# Mutating a minibinder against a Lachnospiraceae flavodoxin domain

The target was a flavodoxin domain-containing protein from a Lachnospiraceae bacterium, possibly one domain of a longer chain.

Target sequence: MRVLIVYATRTGTAAKAASLLGSYFRHVKICDLEKEKPDPRIYDVVIFGSGIRYGTIYKPLMTWMDMYWDVVRKKIKGVFICNALMNEAPLILRENFSLELRNSCVIAESLGGEFDARNLTTSEKVMLKIRKKELVSGQVRDFVPCLQPDRIRAFAKAIHEAMEEKEKAGV

Its site combined loop residues, including R10, R53 and Y54, with helical residues, including K59, M62, E95, V126 and I130. The binder had 85 residues, and all mutations below were made in it.

Starting binder: MSKREQKMEFMESLFESFDKLFEENFGDGGSSSSSSSGLSKSTKKKVEAMLDRVLKYLKRFEDDDDPSLRRPLRGQKRFLRLLLD

Here is the predicted structure of the unmutated complex.
């Protein structure tokens, strides 16, 4: 089975997540939606993801999903977001993706966020300024703004299990 | 241009307004002092004005069956309210 991973990013975190995720698949194409708009028709599996700005996925993913939803809805699919506040991930996923899409996905998860002090987005700058008080007080002890290797592995495993299940049914 | 594309362009202009507002108030040149425990009064008023703008647009699209604009606006509303707390 051929796997397509598409992502939208401003700071590169979703690109890193897509690359790490792609390392679990033998026949994978990884595309930056700022640079190309791949046609999903020739792929059996579609994974799509985005960084988060003001609680919202980036426009290149919105546009690509609008263009190709009729194709993608029929395929094995998963969605990921990259956000630093992991406890907000379920709400962000609900606010950005339709119930139909989330119900059809094998997995919909946050893979963690990442802060790069040299390339902070405006929303990240705002969040760090607000959290500075909480970090000093120790109230945000579990706030670790990094990609989550265990979540990436679990995501890939869920996709592999769906791929295997479909191949058994097709035999 | 389709109505969906017009709505997405409207959304992107709103995001650009957010970036401008926050860069002017939270960027390197506009930082508050370390003695501030939160937003300055001036910044809070600007955030409140932006929240009012988002709430107007949420009401404007209240009966719209196209969820593509409403969902991102709900995320923006939540983010702005978090800043005001």
């Amino acid at each position: 089975m051929r796997v397509l991973i598409v992502y939208a990013t401003r700071t590169g975190t979703a690109a890193k997540a897509a690359s790490l995720l792609g390392s679990y698949f033998r026949h994978v194409k990884i595309c930056d939606l700022e640079k190309e708009k791949p046609d999903p028709r020739i792929y059996d599996v579609v994974i799509f993801g985005s960084g988060i700005r003001y609680g919202t996925i980036y426009k290149p993913l919105m546009t690509w999903m609008d263009m190709y939803w009729d194709v993608v809805r029929k395929k094995i699919k998963g969605v990921f977001i990259c956000n630093a506040l992991m406890n907000e991930a379920p709400l962000i996923l609900r606010e950005n993706f339709s119930l139909e899409l989330r119900n059809s996905c094998v997995i919909a998860e946050s893979l963690g966020g990442e802060f790069d002090a040299r390339n902070l987005t405006t929303s990240e700058k705002v969040m760090l300024k607000i959290r500075k008080k909480e970090l000093v007080s120790g109230q945000v002890r579990d706030f670790v703004p990094c990609l989550q290797p265990d979540r990436i592995r679990a995501f890939a495993k869920a996709i592999h299990e769906a791929m295997e299940e479909k191949e058994k049914a097709g035999v | 241009m389709s109505k969906r594309e017009q709505k997405m362009e409207f959304m992107e202009s709103l995001f650009e307004s957010f970036d401008k507002l926050f860069e002017e108030n939270f960027g390197d040149g506009g930082s508050s002092s370390s003695s501030s425990s939160g937003l300055s009064k001036s910044t809070k008023k600007k955030v409140e004005a932006m929240l009012d703008r988002v709430l107007k647009y949420l009401k404007r699209f209240e009966d719209d069956d196209d969820p593509s604009l409403r969902r991102p606006l709900r995320g923006q509303k939540r983010f702005l309210r978090l800043l005001l707390d």

All structures and outcomes were computational predictions, untested by experiment.

## 1. F22M+R71L

F22M+R71L was predicted to stabilize the complex relative to the starting design, which could not be placed reliably on the target. M22, in helix 1, now lay against target Y54, and L71, in helix 4, against target N96, F97 and S98. Either nonpolar contact could have helped anchor the binder. The variant became the running best.

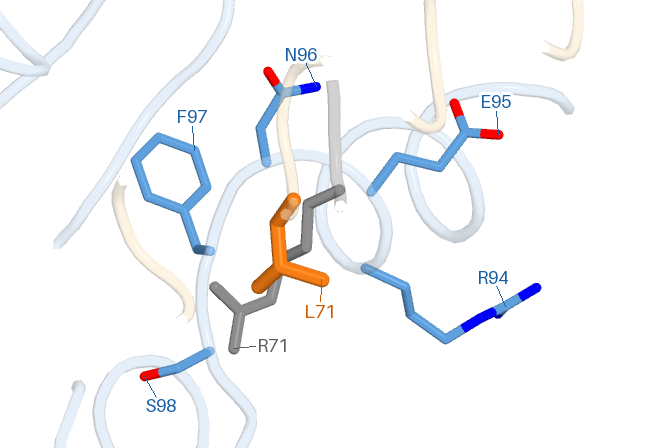
R71L near target N96, F97 and S98, with the old side chain gray, the new one orange and target residues blue. Only one of the repeated predictions is pictured each time, with dashes for its possible hydrogen bonds; the text goes by what most predictions agree on, which may be fewer bonds.

## 2. F15E+S31G

The prediction for F15E+S31G was a more stable complex, and both mutations were kept. In helix 1, F15 had rested on target T56 and M62, whereas E15 formed a salt bridge with target K59. Position 31, in helix 2, made no lasting contact as either residue. Binder L71 also reached target M62, binder R74 paired with target E95, and binder D66 no longer lay near the like-charged target D66. Improved charge matching was a plausible cause.

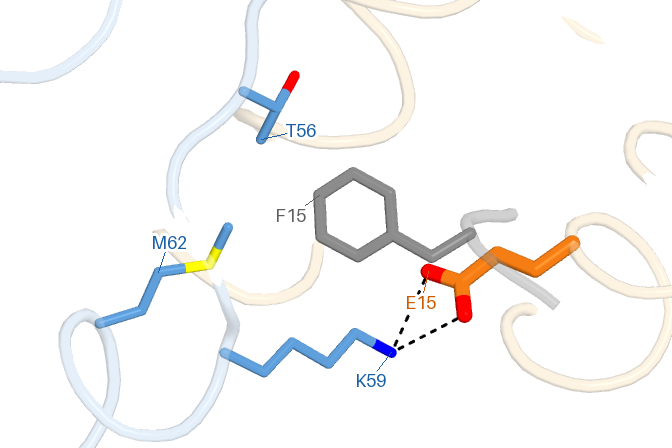
F15E with target T56, K59 and M62.

## 3. M8L+P72M

M8L+P72M was predicted to destabilize the complex and was discarded. Position 8, in helix 1, gained a contact with target T63, while position 72, in helix 4, traded target M62 for K59. Binder M11 and E12 engaged target K59, and binder E15 paired with target R10, but the salt bridge to target E95 disappeared. The additions apparently did not offset the losses.

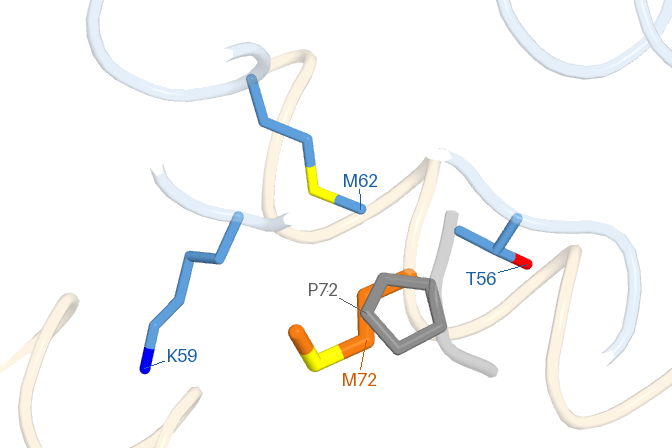
P72M with target T56, K59 and M62.

## 4. E15I+D19F

Strong destabilization was predicted for E15I+D19F, which was rejected. These helix 1 carboxylates had paired with target K59 and R53, respectively, and with both replaced by hydrophobic side chains the binder had no reliable placement. This basic patch probably needed acidic partners.

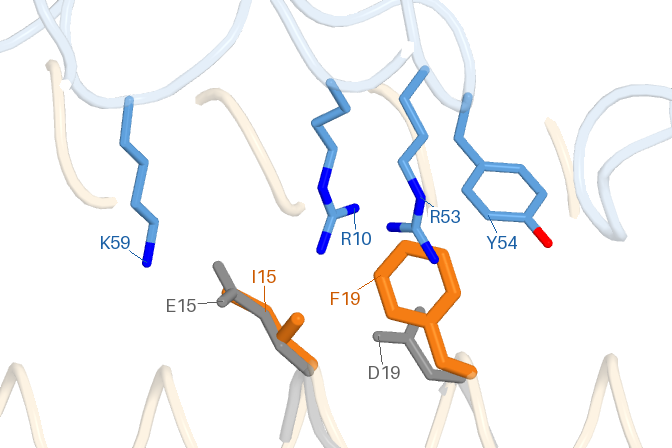
E15I+D19F, overlaid on the earlier pose, with target R10, R53, Y54 and K59.

## 5. L71R+P72S

L71R+P72S was predicted to destabilize the complex greatly and was dropped. R71 retained leucine's contacts with target M62 and N96, adding target T56 and a hydrogen bond to the N96 backbone, but S72 lost proline's contact with target M62. Binder R78 left target L91 for the backbone of G55, and binder L83 left target V126. New hydrogen bonds seemed a poor exchange for nonpolar packing.

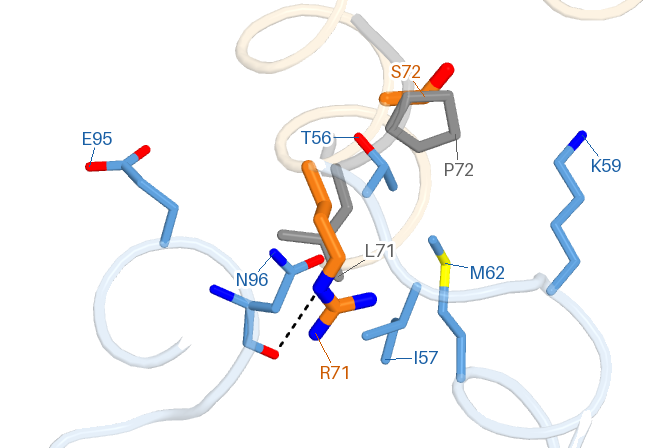
L71R+P72S with target T56, I57, M62 and N96.

## 6. E12D+F79I

E12D+F79I was predicted to stabilize the complex and became the running best. In helix 1, D12 formed a salt bridge with target K59, where E12 had lacked a consistent partner. In helix 4, I79 kept phenylalanine's contacts with target Y54 and I130 and added M127, suggesting a closer fit for the smaller, branched side chain. Binder L71 also reached target I57. The gain came even though binder R74 lost target E95 and the two D66 residues approached each other again.

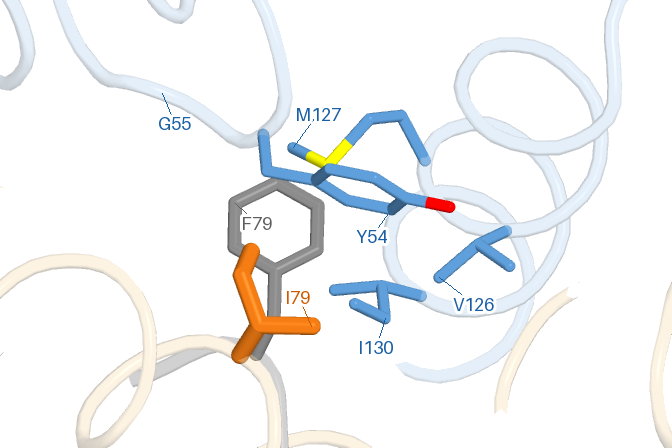
F79I with target Y54, M127 and I130.

## 7. R4F+S34T

With R4F+S34T, the predicted stability of the complex fell sharply, and the variant was rejected. No dependable binding arrangement remained, although R4, in helix 1, had made no persistent contact and S34, in helix 2, had only grazed target K129. The contacts did not explain the loss.

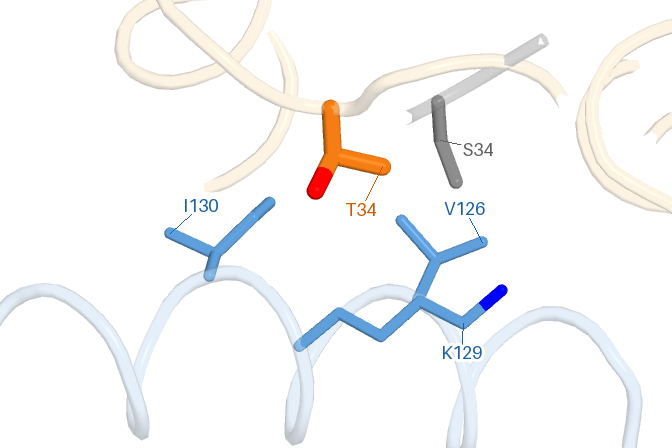
S34T with target V126, K129 and I130.

## 8. M8L+G27A

M8L+G27A was predicted to destabilize the complex and was set aside. Position 8 stayed clear of the target. Loop residue G27 had brushed target T122 and K125, whereas A27 rested against T122 and hydrogen-bonded to K125 through its backbone. However, binder D28 lost its salt bridge to target K125, perhaps because alanine restricted the loop.

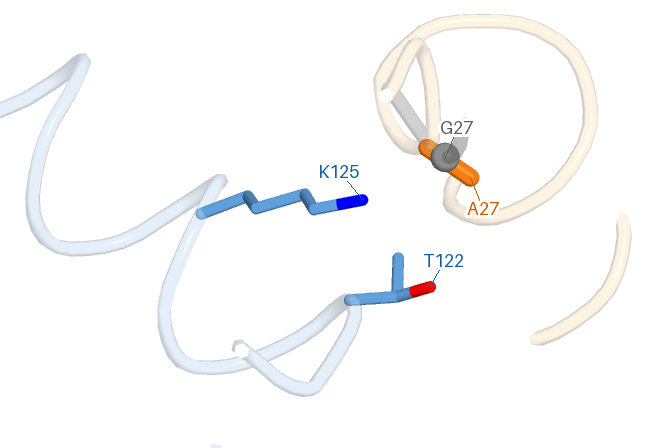
G27A with target T122 and K125.

## 9. S34T+S68T

S34T+S68T left predicted stability essentially unchanged and was not adopted. Position 34 lost its faint contact with target K129. In helix 4, T68 still touched target K59 and gained M62, but lacked serine's hydrogen bond to target T63, possibly an even trade.

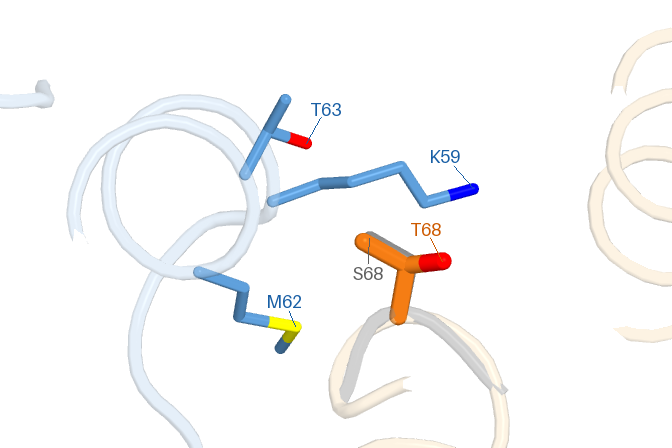
S68T with target K59, M62 and T63.

## 10. S34T+L71A

S34T+L71A was predicted to leave the complex far less stable and was discarded. T34 again had no regular partner. L71 had spanned target I57, M62 and N96, but alanine reached only N96. Binder P67 and D66 both parted from target D66. Because S34T had been tolerated in step 9, shortening the leucine was the likelier cause.

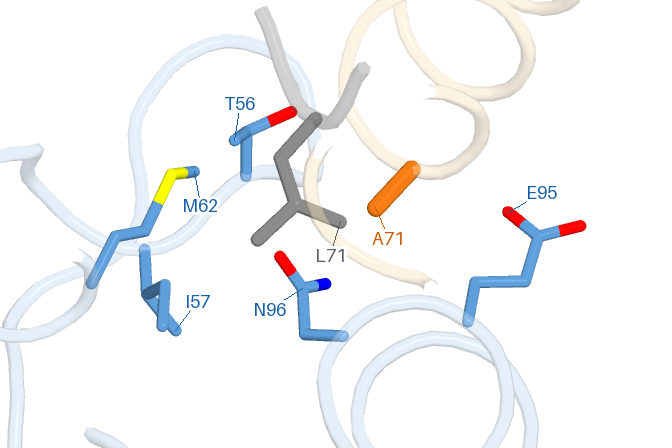
L71A with target I57, M62 and N96.

## 11. R78E+L83I

A large destabilization was predicted for R78E+L83I, which was not retained. In helix 4, R78 had lain against target L91, and L83 against target V126 and I130. The variant's position became uncertain. Either charge reversal or altered branching might have disturbed this packing.

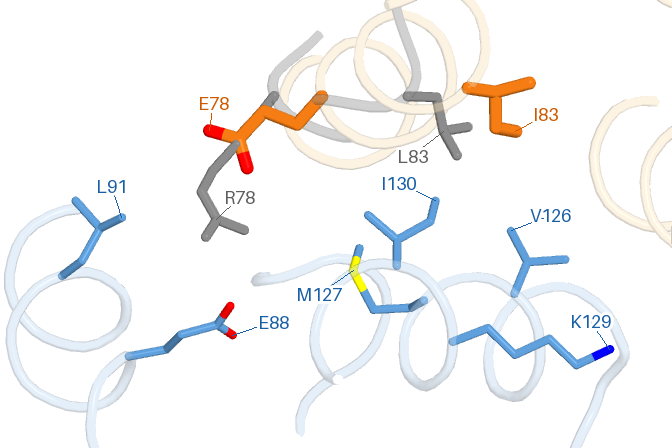
R78E+L83I with target E88, L91, V126 and I130.

## 12. E15S+G75K

E15S+G75K was predicted to destabilize the complex severely and was rejected. No reliable placement was found. E15, which paired with target R10 in the running best, lost its charge. G75, in helix 4, had lightly touched target Y54 and T56, where lysine may have lacked room.

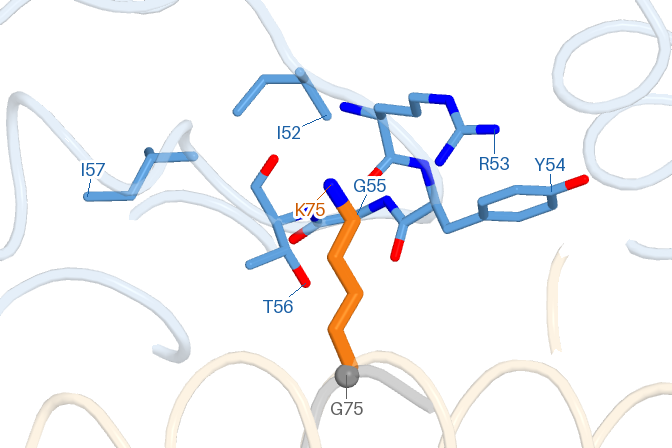
G75K, overlaid on the earlier pose, with target R53, Y54, G55 and T56.

## 13. L39F+D85L

For L39F+D85L, the prediction was a much less stable complex, and neither mutation was kept. Loop residue L39 had only skimmed target K129, and terminal D85 had no settled partner. Such sparse contacts did not account for the loss of a defined binding position.

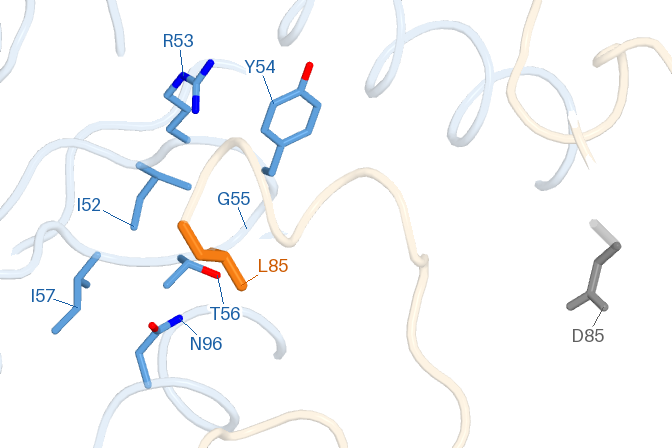
D85L, overlaid on the earlier pose, with target I52 to I57 and N96.

## 14. E23D+L39F

E23D+L39F was predicted to destabilize the complex markedly and was dropped. The binder could not be positioned with confidence. E23, in helix 1, had touched and hydrogen-bonded to target T122, which aspartate may have been too short to reach. L39F, shared with step 13, could equally have been responsible.

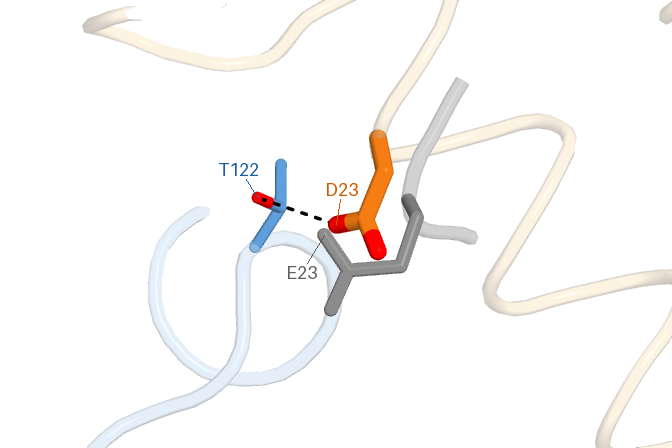
E23D with target T122.

## 15. R78Y+D85N

R78Y+D85N greatly reduced predicted stability and was discarded. Tyrosine made only glancing contact with target L91, while position 85 remained unengaged. Arginine's long, flexible chain may have fitted this surface better than a rigid ring.

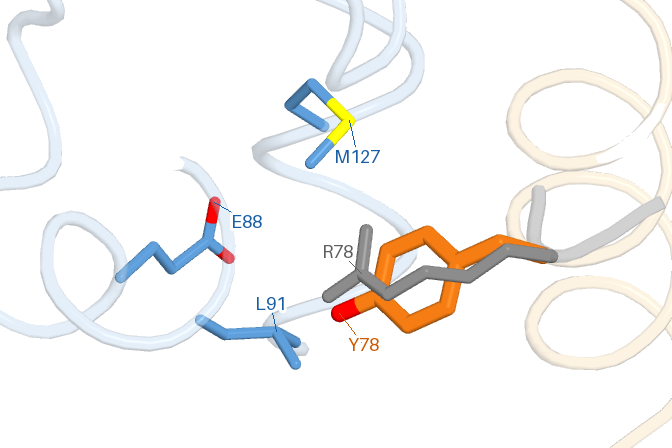
R78Y with target E88, L91 and M127.

## 16. S68Q+G75V

S68Q+G75V was predicted to destabilize the complex substantially and was not carried forward. Its binding arrangement was unresolved. S68 had fitted against target K59 and hydrogen-bonded to T63, while G75 had skirted target Y54 and T56. Both replacements added bulk, suggesting crowding along helix 4.

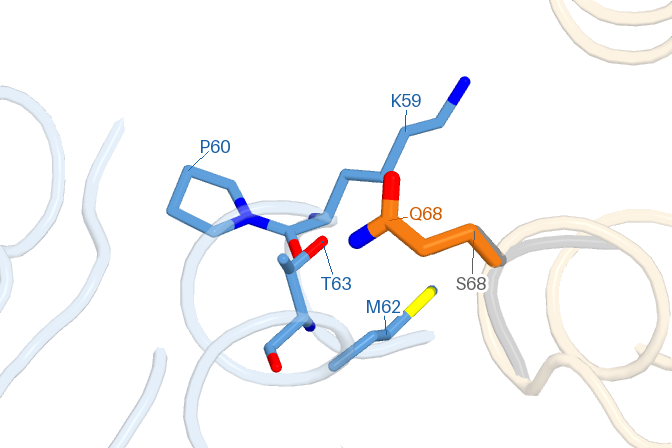
S68Q, overlaid on the earlier pose, with target K59, M62 and T63.

## 17. P72R+R78Y

Predicted stability dropped steeply with P72R+R78Y, which was rejected. The binder lacked a dependable position after replacement of the residues that had met target M62 and L91. Both mutations were suspect, since every earlier variant altered at either position had also fared worse.

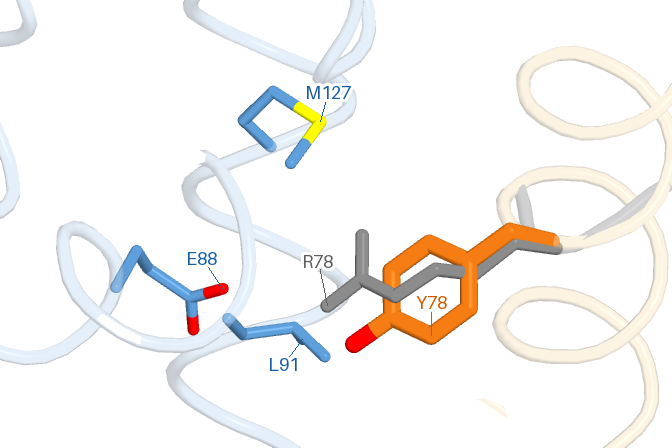
R78Y, overlaid on the earlier pose, with target E88, L91 and M127.

## 18. L71Y+P72E

L71Y+P72E was predicted to destabilize the complex strongly and was discarded. Y71 met target E95 instead of I57, M62 and N96. E72 left target M62 for Y54 and a salt bridge with R53, and binder P67 lost target D66. Helix 4 appeared to have shifted off its nonpolar seat.

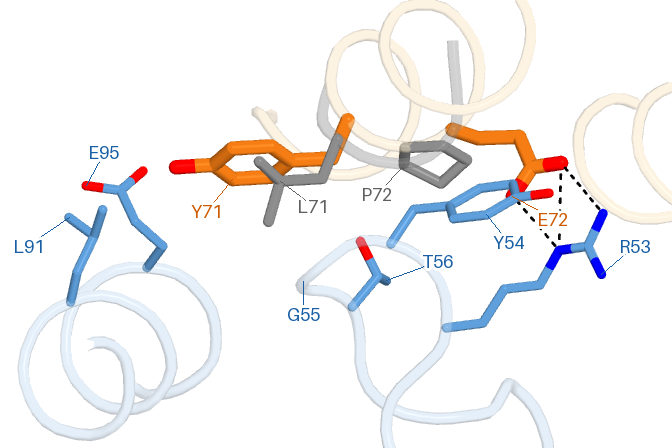
L71Y+P72E, with the old binder overlaid on the new pose, near target R53, Y54 and E95.

## The resulting design and the target's preferences

The overall best came from step 6 and carried E12D+F15E+F22M+S31G+R71L+F79I. It had a confidently modelled interface and was predicted to form a far more stable complex than the starting design.

Final binder: MSKREQKMEFMDSLEESFDKLMEENFGDGGGSSSSSSGLSKSTKKKVEAMLDRVLKYLKRFEDDDDPSLRLPLRGQKRILRLLLD

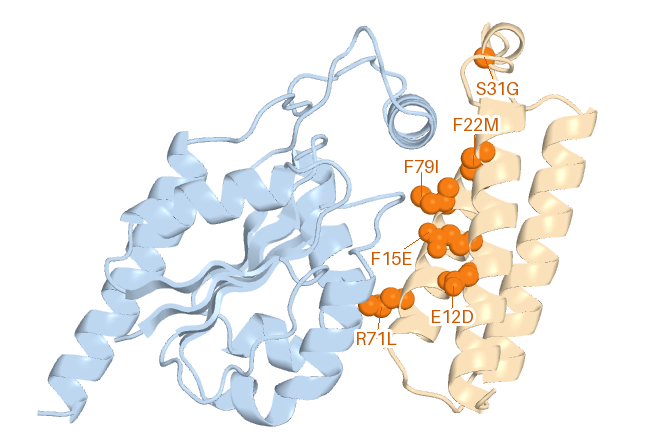
The final complex, with the target pale blue, the binder pale orange and side chains differing from the start as orange spheres.

Because mutations came in pairs, individual contributions remained inferences. The predictions favored acidic side chains at binder positions 12, 15, 19 and 28, facing target K59, R10, R53 and K125, with binder E23 hydrogen-bonding to target T122. Binder F18, M22, F26, I79, L82 and L83 supplied hydrophobic cover for target Y54, V126, M127 and I130.

Along helix 4, the predictions favored leucine at 71 against target I57, M62 and N96, proline at 72 against target M62, and arginine at 78 against target L91. Serine or threonine suited position 68, and glycine suited 75. They disfavored removing the helix 1 carboxylates, adding substantial bulk at 68 or 75, and giving up nonpolar packing around target M62 for new polar contacts.